# Editing an antibody against a helix-turn-helix protein

The target is a helix-turn-helix conjugative transposon-like domain-containing protein from Bacillota.

Target sequence: MKMEFEELLFRAKADDKQAVEQIIEMYRPLVIKNALVNGVFDEDLYQELMVEVVKCIQYFEKLE

Starting antibody Fv, with heavy and light chains each numbered sequentially: VH: EVQLVQSGAEVKKPGSSVKVSCKASGGTFSSYAFSWVRQAPGQGLEWMGVIIPMLGSTNYAQKFQGRVTITADESTSTAYMELSSLRSEDTAVYYCARNHLFHYAIASWGQGTLVTVSS VL: NFMLTQPHSVSESPGKTVTISCTRSSGDIGDHSVQWYQQRPGSAPTTVIYEGSLRPSGVPDRFSGSIDSSSNSASLTISGLKTEDEADYYCQSYSFSERVAVFGGGTKLTVL

Structure prediction before any mutation:
Amino acid sequence: MKMEFEELLFRAKADDKQAVEQIIEMYRPLVIKNALVNGVFDEDLYQELMVEVVKCIQYFEKLE
Amino acid sequence: EVQLVQSGAEVKKPGSSVKVSCKASGGTFSSYAFSWVRQAPGQGLEWMGVIIPMLGSTNYAQKFQGRVTITADESTSTAYMELSSLRSEDTAVYYCARNHLFHYAIASWGQGTLVTVSS
Amino acid sequence: NFMLTQPHSVSESPGKTVTISCTRSSGDIGDHSVQWYQQRPGSAPTTVIYEGSLRPSGVPDRFSGSIDSSSNSASLTISGLKTEDEADYYCQSYSFSERVAVFGGGTKLTVL
Repeated sequence: MKMEFEELLFRAKADDKQAVEQIIEMYRPLVIKNALVNGVFDEDLYQELMVEVVKCIQYFEKLE
Repeated sequence: EVQLVQSGAEVKKPGSSVKVSCKASGGTFSSYAFSWVRQAPGQGLEWMGVIIPMLGSTNYAQKFQGRVTITADESTSTAYMELSSLRSEDTAVYYCARNHLFHYAIASWGQGTLVTVSS
Repeated sequence: NFMLTQPHSVSESPGKTVTISCTRSSGDIGDHSVQWYQQRPGSAPTTVIYEGSLRPSGVPDRFSGSIDSSSNSASLTISGLKTEDEADYYCQSYSFSERVAVFGGGTKLTVL
């Protein structure tokens, strides 16, 4: 897991779209968990959190 | 509230192309993924492909590779699906869909566009 | 690549409970996102379950979803059946190898 995640980050920096999607998939359970409001799934919150994950990945891709 | 409004029904001849539009309202257009799903008469749902503008990516089901093109125009909040080399088997209702979550988890569906391919 | 298999039809009486299965042919169903869609005749589909068990806003709590790893299947359960539940139901999941979504064949629910 640890080495695989670091390799995915390196691949994402090289504009590997499949690696980006795998990183998103790794965070999906955490995003779902944080989108539960009093045990009820908040679809808008999920979308907002997922957009932030994507933005973080895109920012990382631009770092030297 | 999200609304997806598709272009009207079309009648096409074999060998031609069709381009169906899907205008989205509600939310930020570029933050979502847009999928296209078709349904032949009396048959089940068949996934065709997706565009994810925020990731700069598209994916197509292998069955449609080379025949389908999915695009998005942020300035008009409109997604498009173009299917070429039409055959009678392509007669179906074509749905656009907006994914809140992922390119494969559909949150909202358009009303559908009937495309009839007949000789 | 994989397939999702659903029974062609199921039926049950008003007020009773029905379960619709969705079996994945390869890969662990519990490692993937599973959605359920309802389609009434002449209408576009609507989403009734996300992620195996999550209900969207506005979907009654008598709709529930579950995953059974031992049979490699997802299930949609509808309790307190109403005649308005009569529809076609589709499960859907993702293929990582092909990077595409896959629908089950659909199940026609009849409420008698």

All structures and binding outcomes described here are computed predictions, not measurements.

## CDR-H3 and CDR-L2

Heavy N99T + light L54N is a far poorer predicted binder than its parent, the starting design. Heavy N99 in CDR-H3 has no consistent target contact, while light L54 in CDR-L2 rests against target F41. The mutant cannot be placed reliably on the target. A polar asparagine may be a poor partner for that aromatic ring, or threonine may disturb CDR-H3, but the two effects cannot be separated. The parent stays.

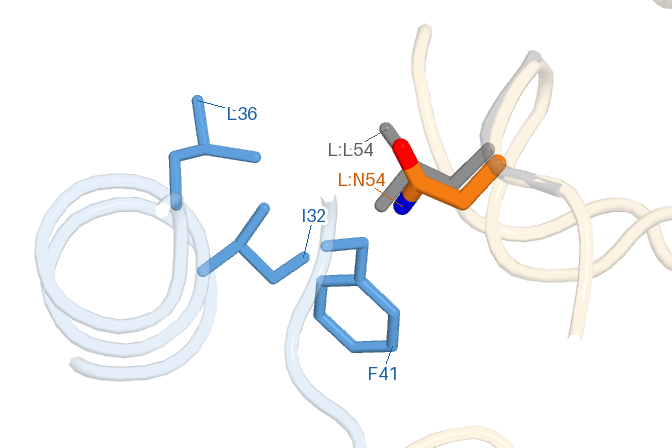
Light L54N overlaid on the parent's pose, with the old side chain gray, the new one orange, and target I32, L36 and F41 blue. These views use one predicted model apiece and draw its polar contacts as dashes; some don't hold up in repeat predictions, and the text doesn't count them.

## CDR-H1, CDR-H2 and CDR-L2

Heavy S31N leaves predicted binding about the same. This CDR-H1 residue keeps its backbone hydrogen bond to target Q47, a bond that needs no particular side chain. The longer asparagine also reaches target V51, without evident benefit, and serine stays.

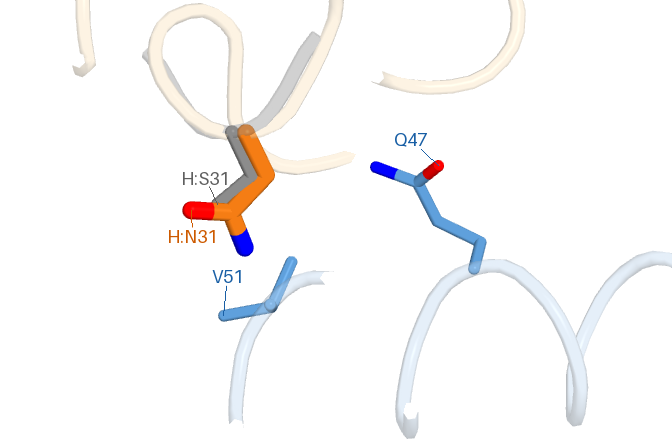
Heavy S31N beside target Q47 and V51.

Heavy S57N + light E51D is neither favored nor disfavored by the calculation. In CDR-H2, either residue at heavy 57 lies against target K17. In CDR-L2, the shorter aspartate keeps the salt bridge to target R28 but gives up glutamate's packing against target R28 and I32. The charge may matter more here than the extra carbon. Neither edit is kept.

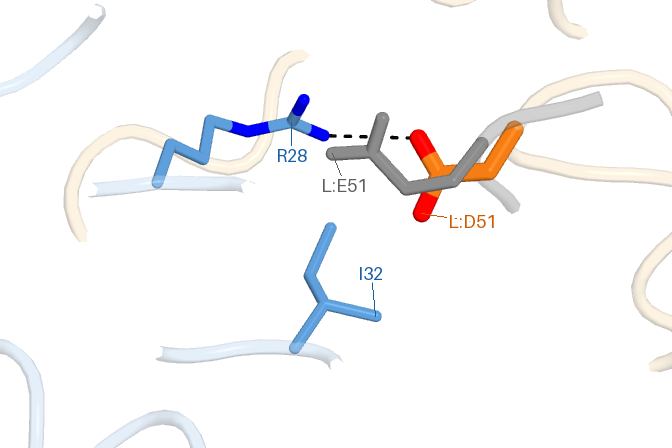
Light E51D beside target R28 and I32.

Light R55L is expected to make little difference. The CDR-L2 arginine only grazes target F41, and leucine finds no lasting partner. Removing a charge probably costs little this far toward the rim, and the parent is retained.

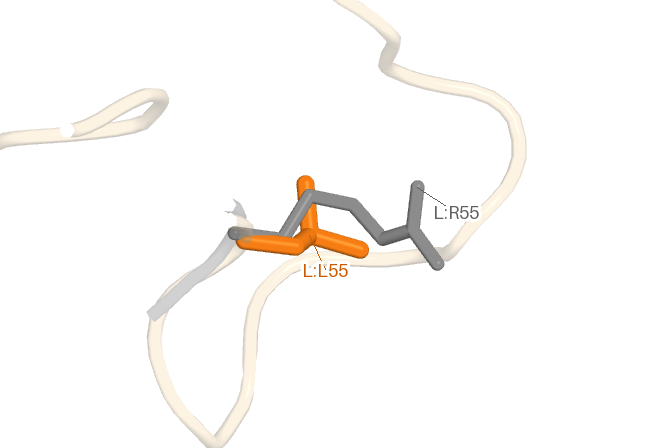
Light R55L, with no target residue near enough to show.

Light L54Y is predicted to bind about as well as the parent. Leucine contacts target F41, whereas the larger tyrosine spreads across target I32, L36 and F41. This hydrophobic patch seems to accept either an aliphatic or an aromatic partner, with no reward for wider coverage. Leucine stays.

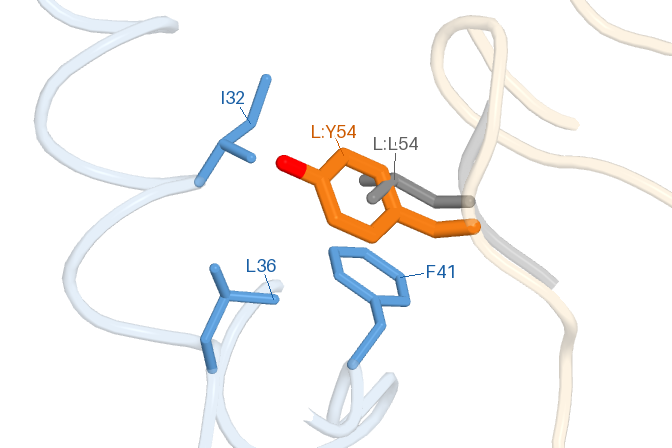
Light L54Y beside target I32, L36 and F41.

## CDR-H2 and the target's C-terminal helix

Heavy M54L is neutral in the calculation. Methionine lies against target V51 and V54, and its backbone hydrogen-bonds to target Q58. Leucine loses only the target V51 contact, so a shorter hydrophobic side chain appears sufficient. The edit is not carried forward.

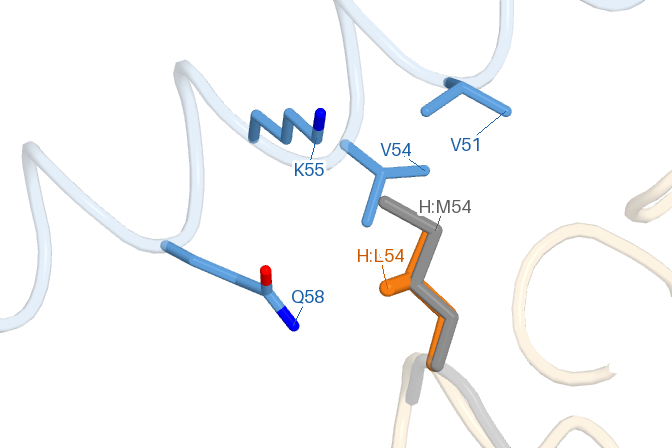
Heavy M54L beside target V51, V54, K55 and Q58.

Heavy M54T is expected to be a weaker binder. Where methionine covers the target valines, the threonine mutant yields no dependable bound arrangement from which to read contacts. Since leucine is tolerated, threonine is plausibly too small or too polar for this nonpolar surface. The parent keeps methionine.

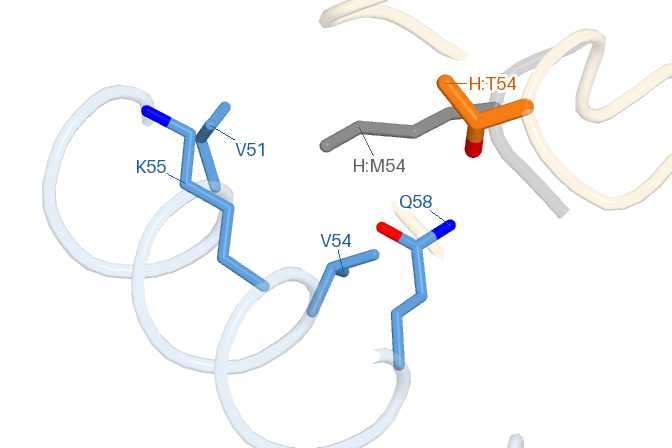
Heavy M54T with target V51, V54, K55 and Q58.

## The CDR3 loops and their neighbors

Heavy L101A + light S97E is a better predicted binder and becomes the parent. In CDR-H3, leucine contacts target Y46. Alanine keeps that contact, adds target M50, and forms backbone hydrogen bonds to target R28 and Q47. In CDR-L3, light 97 goes from having no regular partner to making a backbone hydrogen bond with target Q18.

Elsewhere, heavy F102 gains packing against target V51, heavy Y104 hydrogen-bonds to target E21, and the backbone of light S57 bonds to target E43. The smaller alanine may let CDR-H3 settle closer to the target helices, although neither edit can be credited alone.

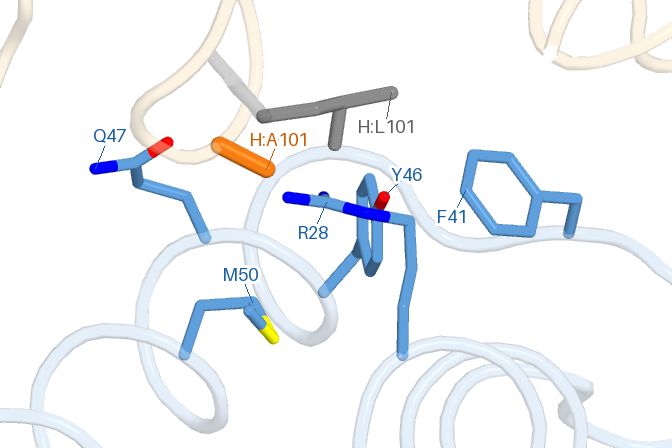
Heavy L101A among target R28, F41, Y46, Q47 and M50.

Heavy S31N, made on this new parent, again leaves predicted binding unchanged. It keeps the backbone bond to target Q47 and adds contact with target V51. Across the interface, the hydrogen bonds from light Y94 to target E25 and from light E97 to target Q18 disappear. The added packing brings no net gain on either parent, and the edit is dropped.

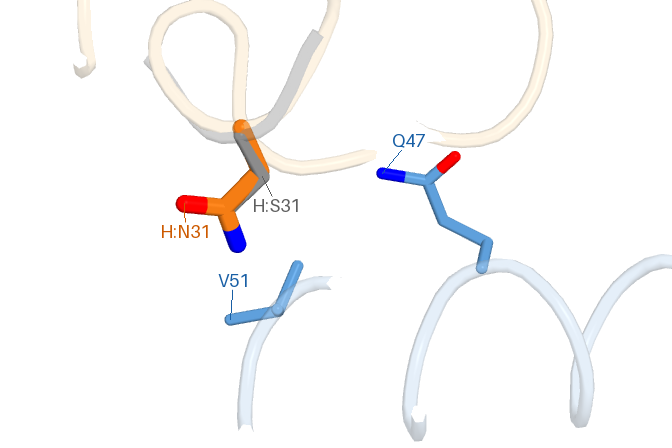
Heavy S31N with target Q47 and V51.

Heavy N59S + light Y94F is expected neither to help nor to hurt. Heavy N59 in CDR-H2 only brushes target E21, and serine has no persistent contact. In CDR-L3, phenylalanine lacks tyrosine's hydroxyl and loses both the hydrogen bond and the packing with target E25. Meanwhile, target E21 gains packing from light R99 and loses its bond to heavy S57. These polar contacts seem dispensable or readily offset. The parent stays.

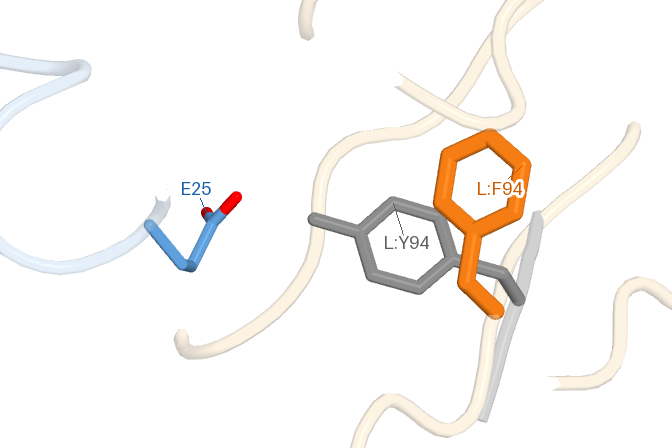
Light Y94F beside target E25.

Heavy H100F + light R99M comes out level with the parent in the calculation. In CDR-H3, histidine contacts target E43 and Y46, while phenylalanine here meets only E43. In CDR-L3, methionine preserves arginine's packing against target Q18 but replaces its salt bridge to target E21 with simple contact.

Heavy R98 gains a salt bridge to target E43, and heavy S31 and N59 gain hydrogen bonds to target Q47 and E21, respectively. However, heavy L55 loses target V20, and heavy A101 loses target Q47 and M50. Gains and losses may cancel, and the pair is not kept.

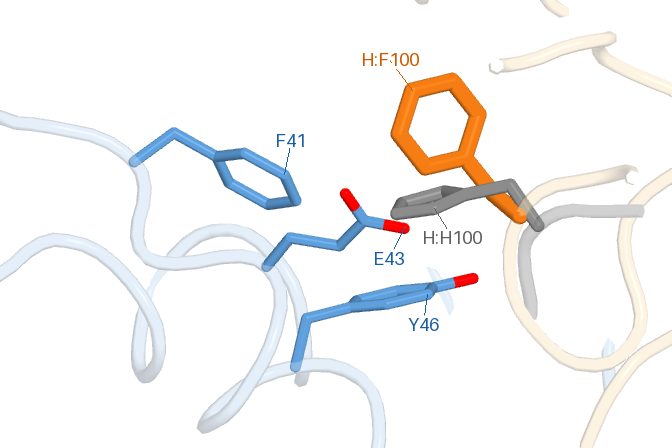
Heavy H100F in the double mutant, beside target F41, E43 and Y46.

Heavy H100F alone is expected to be a stronger binder and is carried forward. The ring now retains histidine's contacts with target E43 and Y46 and adds target F41, while heavy R98 again pairs with target E43. A nonpolar ring plausibly suits these aromatic neighbors better than histidine does. The gain comes despite the loss of heavy S57's contact with target K17 and of the hydrogen bonds from heavy A101 to target Q47 and light Y50 to target E43.

Comparison with the preceding mutant suggests that light R99M cancels the benefit, perhaps by removing the positive charge facing target E21.

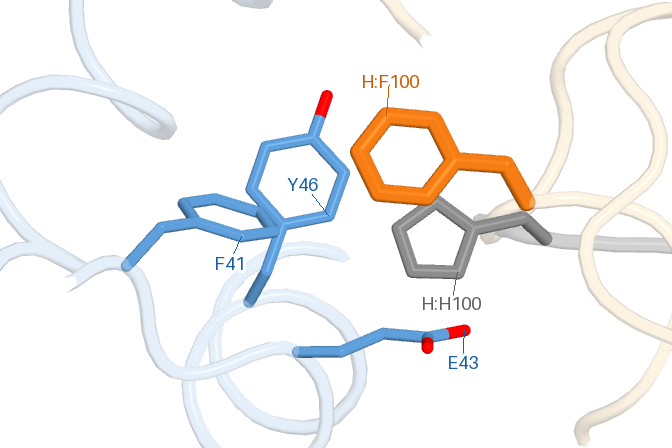
Heavy H100F alone, beside target F41, E43 and Y46.

## Side chains around CDR-H3

Heavy Y32F + light Y50F is an equivalent predicted binder. In CDR-H1, packing between heavy 32 and target Q47 dwindles to a glancing touch. Light 50, a framework position, keeps target F41 and adds target Y46. Heavy F100 loses that same tyrosine, while heavy A101 regains its backbone bond to target Q47. Contacts appear to be redistributed, with neither hydroxyl essential. The parent is unchanged.

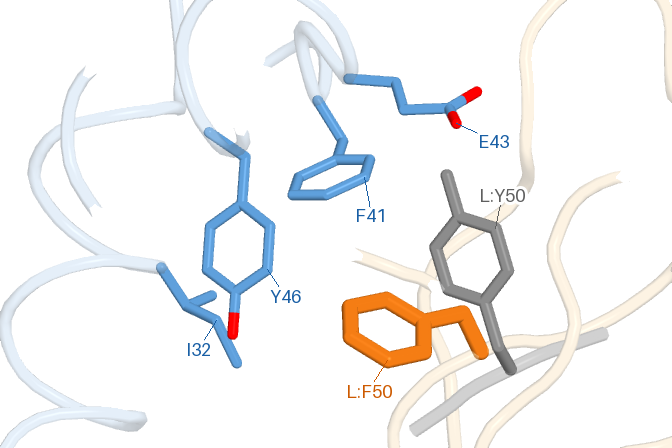
Light Y50F among target I32, F41, E43 and Y46.

Heavy M54I + light F96I is favored by the calculation, and both edits join the parent. At heavy 54, isoleucine keeps the packing with target V54 and the backbone bond to target Q58, but gives up target V51 and K55. Isoleucine branches near the backbone as threonine does, so threonine's trouble more likely lies in polarity or size.

In CDR-L3, light I96 preserves phenylalanine's contacts with target E21, Q22 and E25 and adds a backbone hydrogen bond to target Q18. Less bulk may let the loop approach this polar helix, but the contribution of each edit is unresolved.

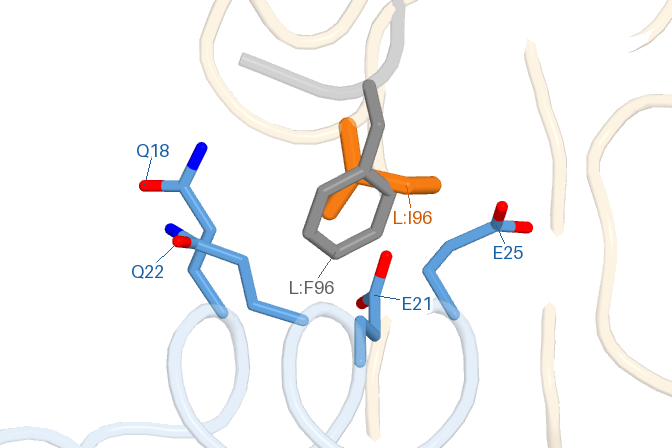
Light F96I beside target Q18, E21, Q22 and E25.

## Facing target E21, E25 and R28

Light S33R is strongly disfavored by the calculation. The CDR-L1 serine skims target R28, whereas arginine forms a salt bridge with target E25. Light E51 also gains a hydrogen bond to target Y46. Yet heavy F100 loses target F41, heavy F102 loses target I24, and heavy S57 loses its bond to target E21. Accommodating the long arginine may disrupt hydrophobic packing worth more than the new charge pair. Serine stays.

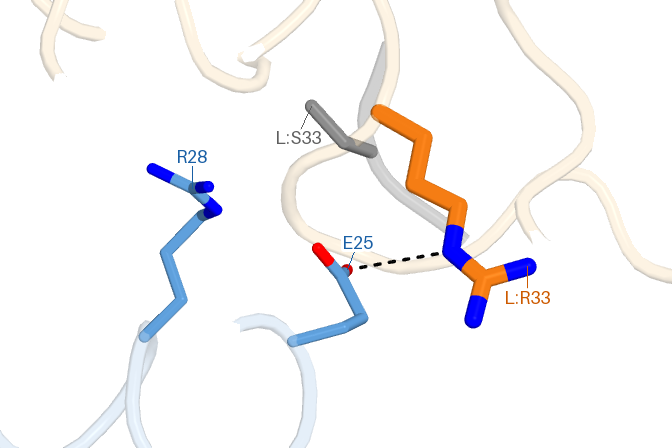
Light S33R beside target E25 and R28.

Heavy Y104N is expected to hurt binding greatly. The CDR-H3 tyrosine hydrogen-bonds to target E21, while asparagine makes no sustained contact. The losses spread to heavy L55 against target V20, light I96 against target E21, and the bond from heavy H103 to target Y46. Asparagine can form hydrogen bonds too, but probably lacks the reach and the bulk to support this region. The edit is not kept.

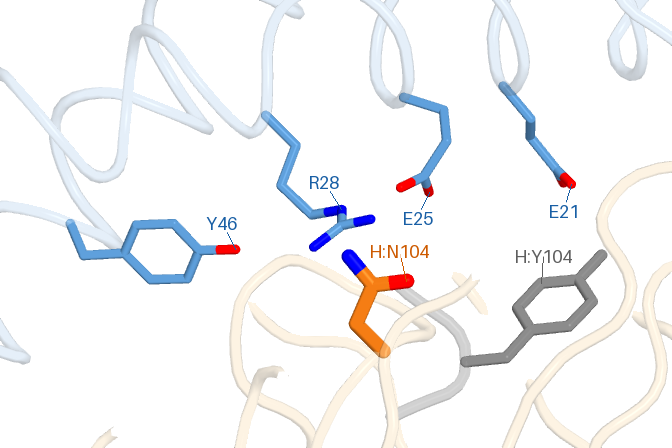
Heavy Y104N among target E21, E25, R28 and Y46.

## The whole interface

The best design combines heavy M54I + H100F + L101A with light F96I + S97E. It is a far better predicted binder than the starting design, and its interface is modelled with confidence.

Its sequence: VH: EVQLVQSGAEVKKPGSSVKVSCKASGGTFSSYAFSWVRQAPGQGLEWMGVIIPILGSTNYAQKFQGRVTITADESTSTAYMELSSLRSEDTAVYYCARNFAFHYAIASWGQGTLVTVSS VL: NFMLTQPHSVSESPGKTVTISCTRSSGDIGDHSVQWYQQRPGSAPTTVIYEGSLRPSGVPDRFSGSIDSSSNSASLTISGLKTEDEADYYCQSYSIEERVAVFGGGTKLTVL

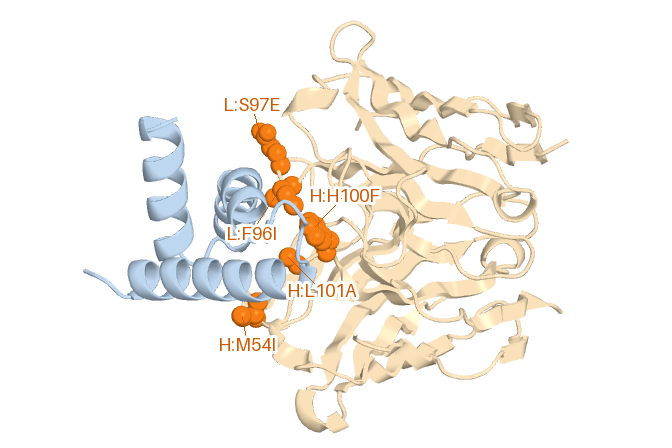
The whole final complex, with the target pale blue, the binder pale orange, and side chains that differ from the start as orange spheres.

The predictions favor a hydrophobic center built on CDR-H3. Heavy F100 meets target F41 and Y46, a small heavy A101 sits against target Y46 and M50, and heavy F102 covers target I24, M50, V51 and V54. On either side, they favor methionine, leucine or isoleucine at heavy 54 against target V54, and leucine or tyrosine at light 54 against target F41.

Around this center, they favor polar groups with suitable reach and charge: tyrosine at heavy 104 for target E21, and probably arginine at light 99. The modelled interface also pairs an acid at light 51 with target R28, heavy R98 with target E43, and heavy H103 with target E25 and Y46, although no edit tests removing those groups. Light I96 and E97 offer their backbones to target Q18, but like heavy A101 and I54, they are supported only by paired edits.

The predictions argue against arginine at light 33 and against short polar residues at heavy 54 or heavy 104. They also disfavor heavy N99T + light L54N as a pair. An added contact, even a salt bridge, is not expected to help if it unsettles the central packing.